# Reshaping a minibinder against an S1 domain

The target was the S1 motif domain of polyribonucleotide nucleotidyltransferase from Ehrlichia chaffeensis, and the binder was a helical miniprotein of 83 residues. All structures and binding outcomes here were computed, and none has experimental support.

Target sequence: GKVFEGTVVEIMKFGAFVSFLGGKKGLVHISEIRNEHISSVGSVISLNDKVKVLVIGIDREHIQLSMR

Starting design: SKQAEKDRKEVIKILRSADKIAEDAENGRGSKSSNIRKLKKNIKKLENVIKKIEKAGRFGIFLRIYKKILKDLKKELKIIESQ

The binder lay against the target with its first and third helices. On helix 1, L15 rested on target M12, F14 and L27, while E5, R8 and R16 formed salt bridges with target R60, D59 and E10, respectively. On helix 3, F62 covered target G57, I58, D59 and Q64, and D72 hydrogen-bonded to target H29. Each trial made replacements in the best binder so far, called the reference.

## Trial 1

With R8->W, E26->D and S33->A on the binder, predicted affinity rose greatly over the starting design. On helix 1, position 8 exchanged its salt bridge and hydrogen bond to target D59 for packing against target L27, and stayed against H62. The broad indole ring plausibly suited this partly nonpolar patch. D26 gained a salt bridge to target K13, while A33, on helix 2, made no lasting contact. All three were carried forward, their separate contributions unknown.

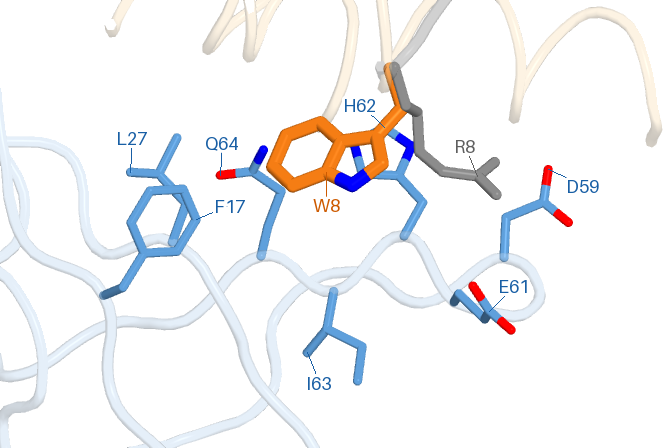
R8->W near target L27, D59 and H62, with the old side chain gray, the new one orange and target residues blue. Each close-up shows one of several predicted models, with close polar atoms joined by dashes; only those that persist from model to model count as bonds in the text.

## Trial 2

The variant with F62->N and D72->Y, modelled with the target, seemed a much weaker binder. On helix 3, N62 offered a hydrogen bond to target Q64 in place of the ring's extensive packing. Y72 touched target H29 and I30 but lost the hydrogen bond to H29. Either exchange could have been costly.

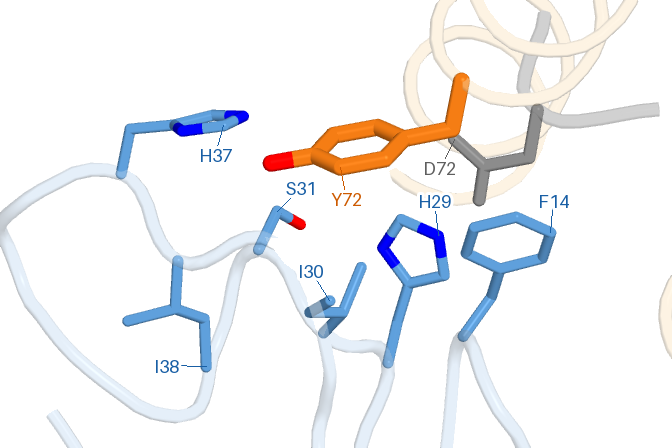
D72->Y beside target F14, H29 and I30.

## Trial 3

Once D19->S, I61->L and I65->L were made, recognition of the target was predicted to improve. The small S19 kept the hydrogen bond to the backbone of target K13 and added packing against that residue. L61 left target I56 and bonded through its own backbone to Q64. L65 newly reached target L27, perhaps extending the nonpolar contact around W8 and L15 of the binder. This variant became the reference.

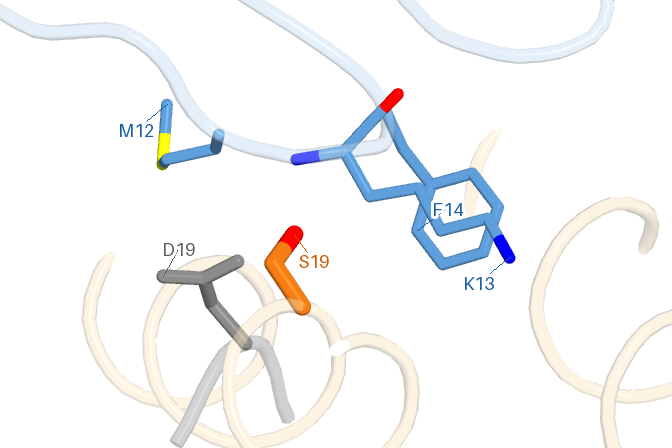
D19->S beside target M12, K13 and F14.

## Trial 4

S1->D and L61->F sharply lowered predicted affinity. Position 1 still only grazed target R60. F61 settled on target I56 and G57 but gave up the backbone bond to Q64, and binder S19 lost its bond to target K13. The bulkier ring may have shifted how the binder sat.

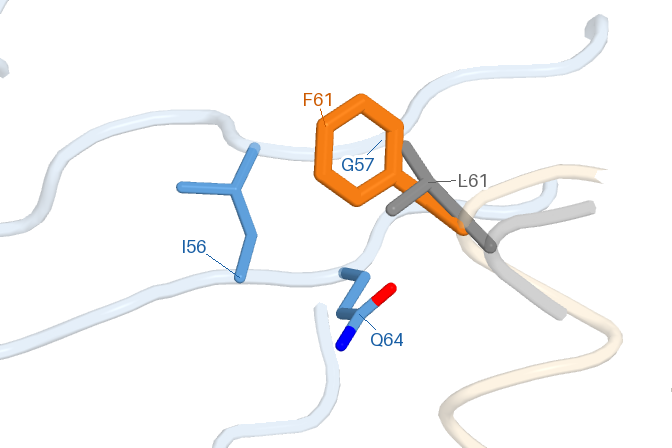
L61->F near target I56, G57 and Q64.

## Trial 5

Modelled in the complex, the variant with L15->Y, E23->Y and K75->L appeared to bind more weakly. Y15 and Y23 added hydrogen bonds to the target backbone at F14 and K13, while L75 had no stable partner. However, binder R16, S19 and A22 lost packing on target M12 or K13, suggesting that the large rings displaced their neighbours.

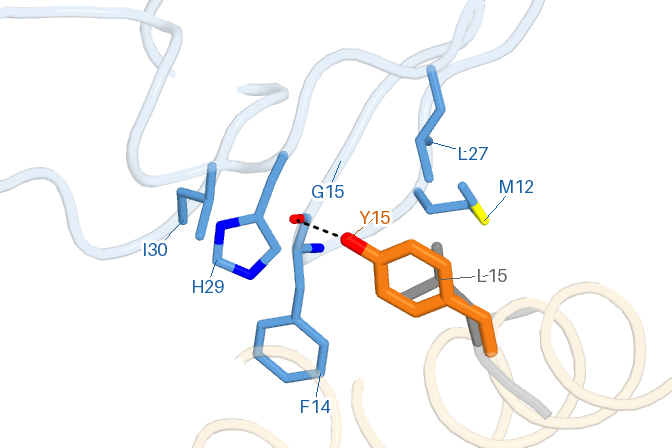
L15->Y among target M12, F14 and L27.

## Trial 6

With L15->V, S19->W and D72->L, recognition was expected to deteriorate severely. The old residues had gripped the target around M12, K13, F14 and H29. The variant could not be placed reliably, so its contacts offered no explanation.

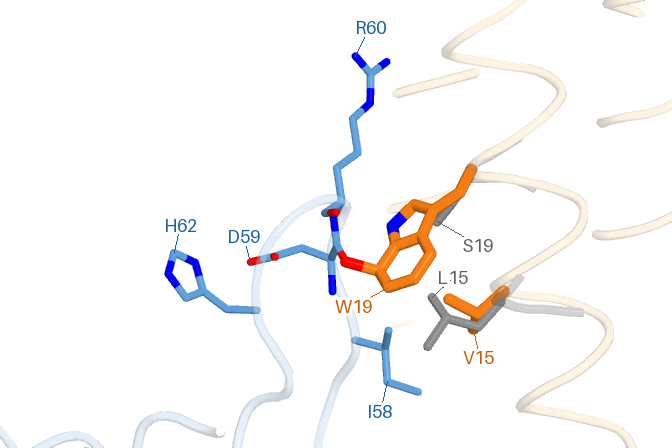
S19->W and L15->V near target I58, D59, R60 and H62, with the old binder laid onto the new pose.

## Trial 7

After S19->E, A22->M and E76->F, computed affinity fell far below the reference. E19 and M22 kept their predecessors' contacts, but F76 could not form the salt bridge to target K13. Binder W8 and L15 both came off target L27, possibly because longer side chains propped helix 1 away.

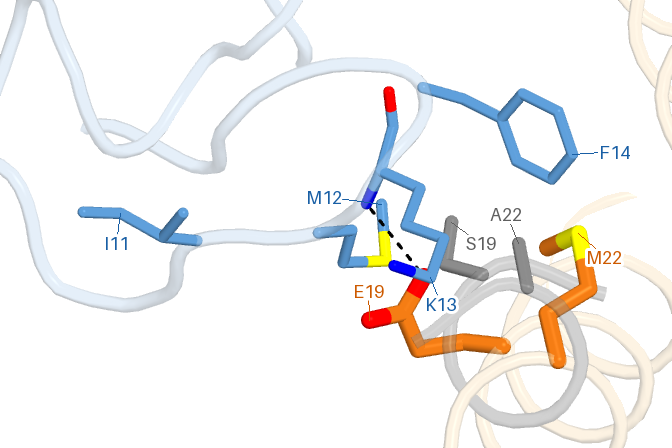
S19->E and A22->M beside target M12, K13 and F14.

## Trial 8

The variant carrying W8->Y and L15->V looked a far weaker binder in the model. Y8 held only target H62, and V15 only target M12. Both smaller side chains thus lost target L27, and valine also lost F14, probably leaving this hydrophobic surface poorly covered.

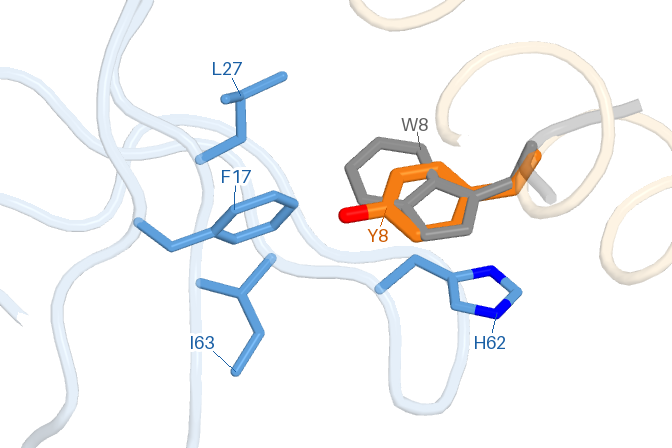
W8->Y near target F17, L27 and H62.

## Trial 9

Making S1->Y, W8->T and F62->Y was predicted to impair recognition greatly. In the reference, S1 was peripheral, whereas W8 and F62 both leaned on target H62. Disturbing both rings may have removed an anchor, but the new binding geometry was too uncertain to tell.

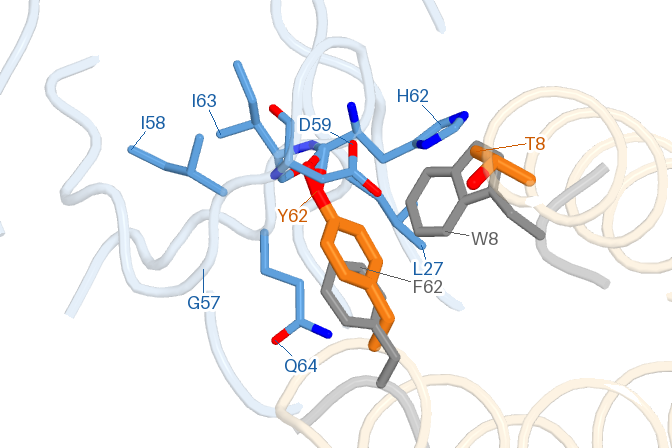
F62->Y and W8->T around target L27, D59, H62 and Q64.

## Trial 10

With I12->F, D26->V and F62->H, predicted affinity dropped steeply. F12 touched target F17 as isoleucine had, but V26 forfeited the salt bridge to target K13. The histidine at binder position 62 merely skimmed target I58, D59, H62 and Q64, suggesting that a smaller, more polar ring fitted poorly there.

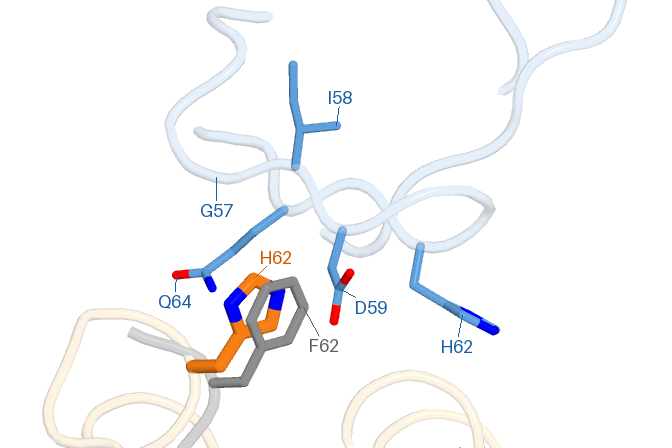
F62->H facing target I58, D59, H62 and Q64.

## Trial 11

The modelled variant with E5->T, W8->Y and E23->Q seemed to bind about as well as the reference, which was retained. T5 still packed against target H62, and Q23 remained marginal. Y8 again lost target L27, this time without a net penalty. That pointed to L15->V as the likelier problem in trial 8, although the accompanying replacements prevented a clean comparison.

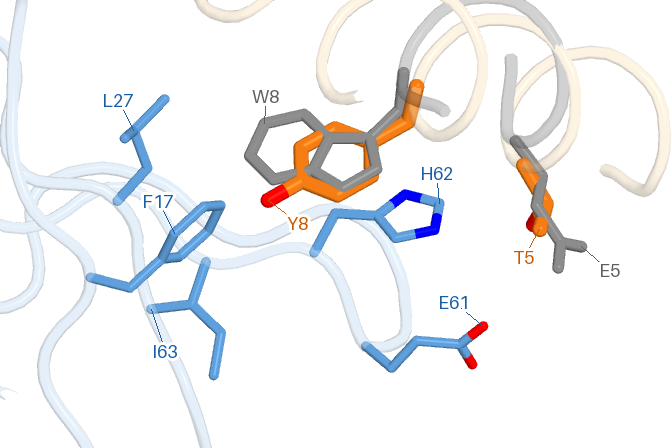
W8->Y and E5->T near target L27, E61 and H62.

## Trial 12

Given W8->Y, R16->I and K68->Y, recognition was expected to worsen greatly. Y8 found a hydrogen bond to target D59, and I16 reached target F17, but the salt bridges to target E10 and E32 disappeared. Binder L15 also slipped from target M12 and F14. These losses apparently outweighed the new contacts.

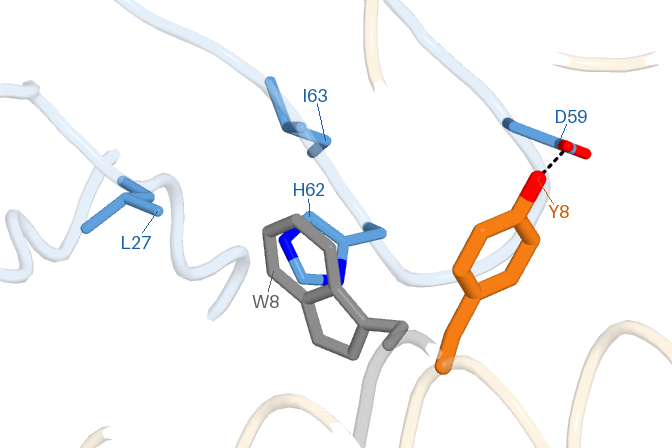
W8->Y beside target L27, D59 and H62.

## Trial 13

R16->K, S19->D and D72->V brought a large decrease in predicted affinity. K16 preserved the salt bridge to target E10, and D19 added contacts with target F14. V72 lost the hydrogen bond to target H29, and binder L65 and K68 shed packing, so a disturbed helix 3 was one plausible cause.

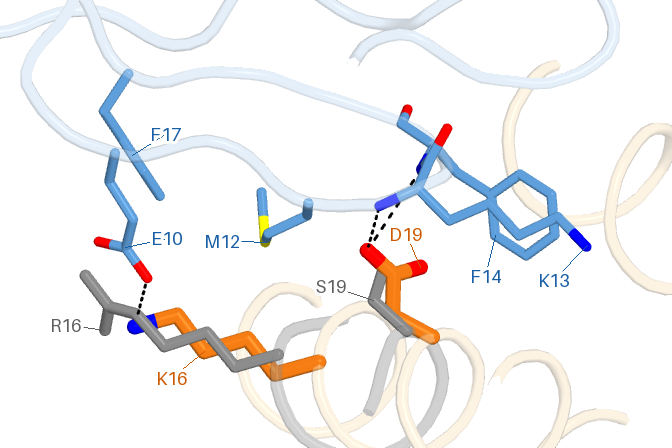
S19->D and R16->K near target E10, M12, K13 and F14.

## Trial 14

In the modelled complex, the variant with S1->W and L61->G appeared to bind much more weakly. W1 found no lasting partner, G61 kept the backbone bond to target Q64, and binder S19 lost its bond to target K13. These contacts hardly explained so large a drop. Glycine's flexibility may have destabilized helix 3.

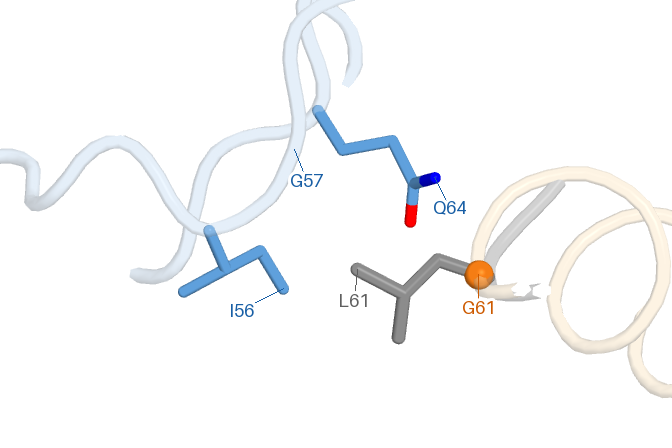
L61->G near target I56, G57 and Q64.

## Trial 15

With L15->V, R16->Y and L65->T, recognition was predicted to suffer badly. No dependable arrangement of the complex emerged. Both leucines had covered target L27, and R16 had paired with target E10, so the variant presumably sacrificed hydrophobic coverage and charge pairing together.

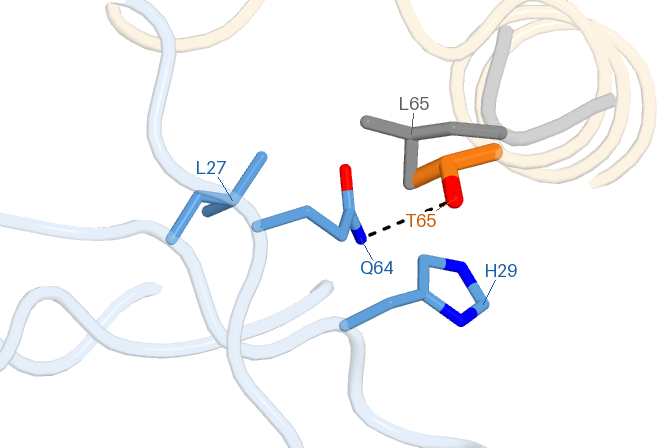
L65->T beside target L27, H29 and Q64.

## Trial 16

D7->N and D72->N raised predicted affinity above the reference, and both were carried forward. Position 7 still had no persistent target contact. Like aspartate, N72 lay against target F14 and hydrogen-bonded to H29, so the contacts did not explain the gain. A neutral amide may have been easier to bury beside the target's phenyl ring than a charged carboxylate.

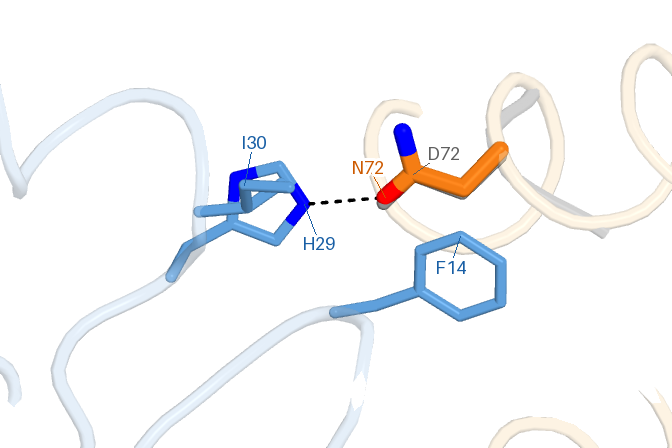
D72->N beside target F14, H29 and I30.

## Trial 17

The variant with E5->D, K68->A and S82->A seemed about equal as a binder when modelled, and the reference stood. D5 gained a salt bridge to target R60 and a hydrogen bond to H62, but approached the like charge of target E61. A68 lost the salt bridge to target E32, and A82 stayed out of the interface. Gains and losses may have cancelled.

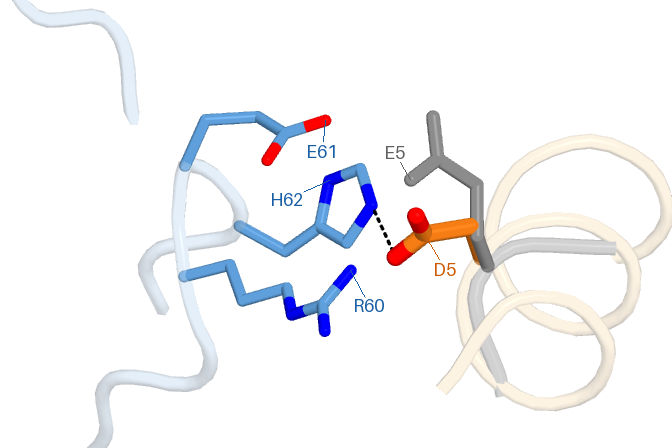
E5->D near target R60, E61 and H62.

## Trial 18

After R16->Y and S19->W, recognition was expected to decline sharply. Tyrosine removed the charge that had paired with target E10, and tryptophan was probably too bulky where serine had met the target backbone at K13 and F14. The modelled placement was too unreliable to confirm either idea.

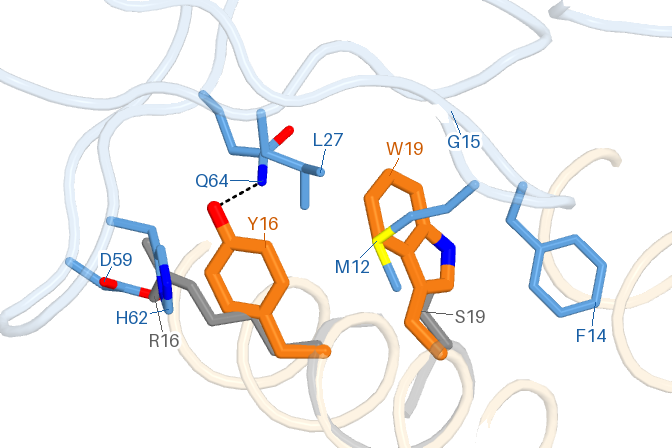
S19->W and R16->Y near target M12, F14, L27 and H62, with the old binder laid onto the new pose.

## The final design and what the target favors

The best design came from trial 16, with a confidently modelled interface and predicted binding far stronger than at the start. It combined R8->W, E26->D and S33->A with D19->S, I61->L and I65->L, followed by D7->N and D72->N.

Final design: SKQAEKNWKEVIKILRSASKIAEDADNGRGSKASNIRKLKKNIKKLENVIKKIEKAGRFGLFLRLYKKILKNLKKELKIIESQ

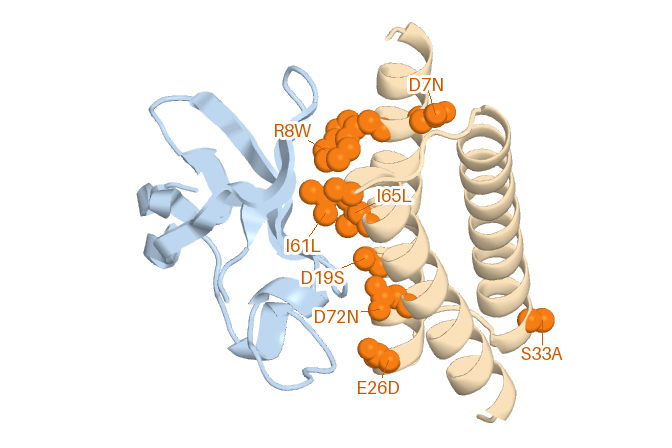
The final complex, with the target pale blue, the binder pale orange and side chains that differ from the start as orange spheres.

The predictions favored a hydrophobic centre, with binder L15 over target M12, F14 and L27, and binder L65 beside target L27 and H29. Around target H62, they favored an aromatic residue at binder position 8 and phenylalanine at 62. Polar contacts bordered this centre: a small serine at 19 met the target backbone, and asparagine at 72 bonded to target H29. A positive side chain at 16 matched target E10, and acidic ones at 26 and 76 matched target K13, whereas the salt bridge from binder K68 seemed more dispensable.

Because every trial combined replacements, these preferences remain inferences. With that caution, the predictions argued against valine or tyrosine at 15, bulk at 19, glycine or phenylalanine at 61, more polar residues at 62, and giving up either the charge at 16 or the hydrogen bond at 72.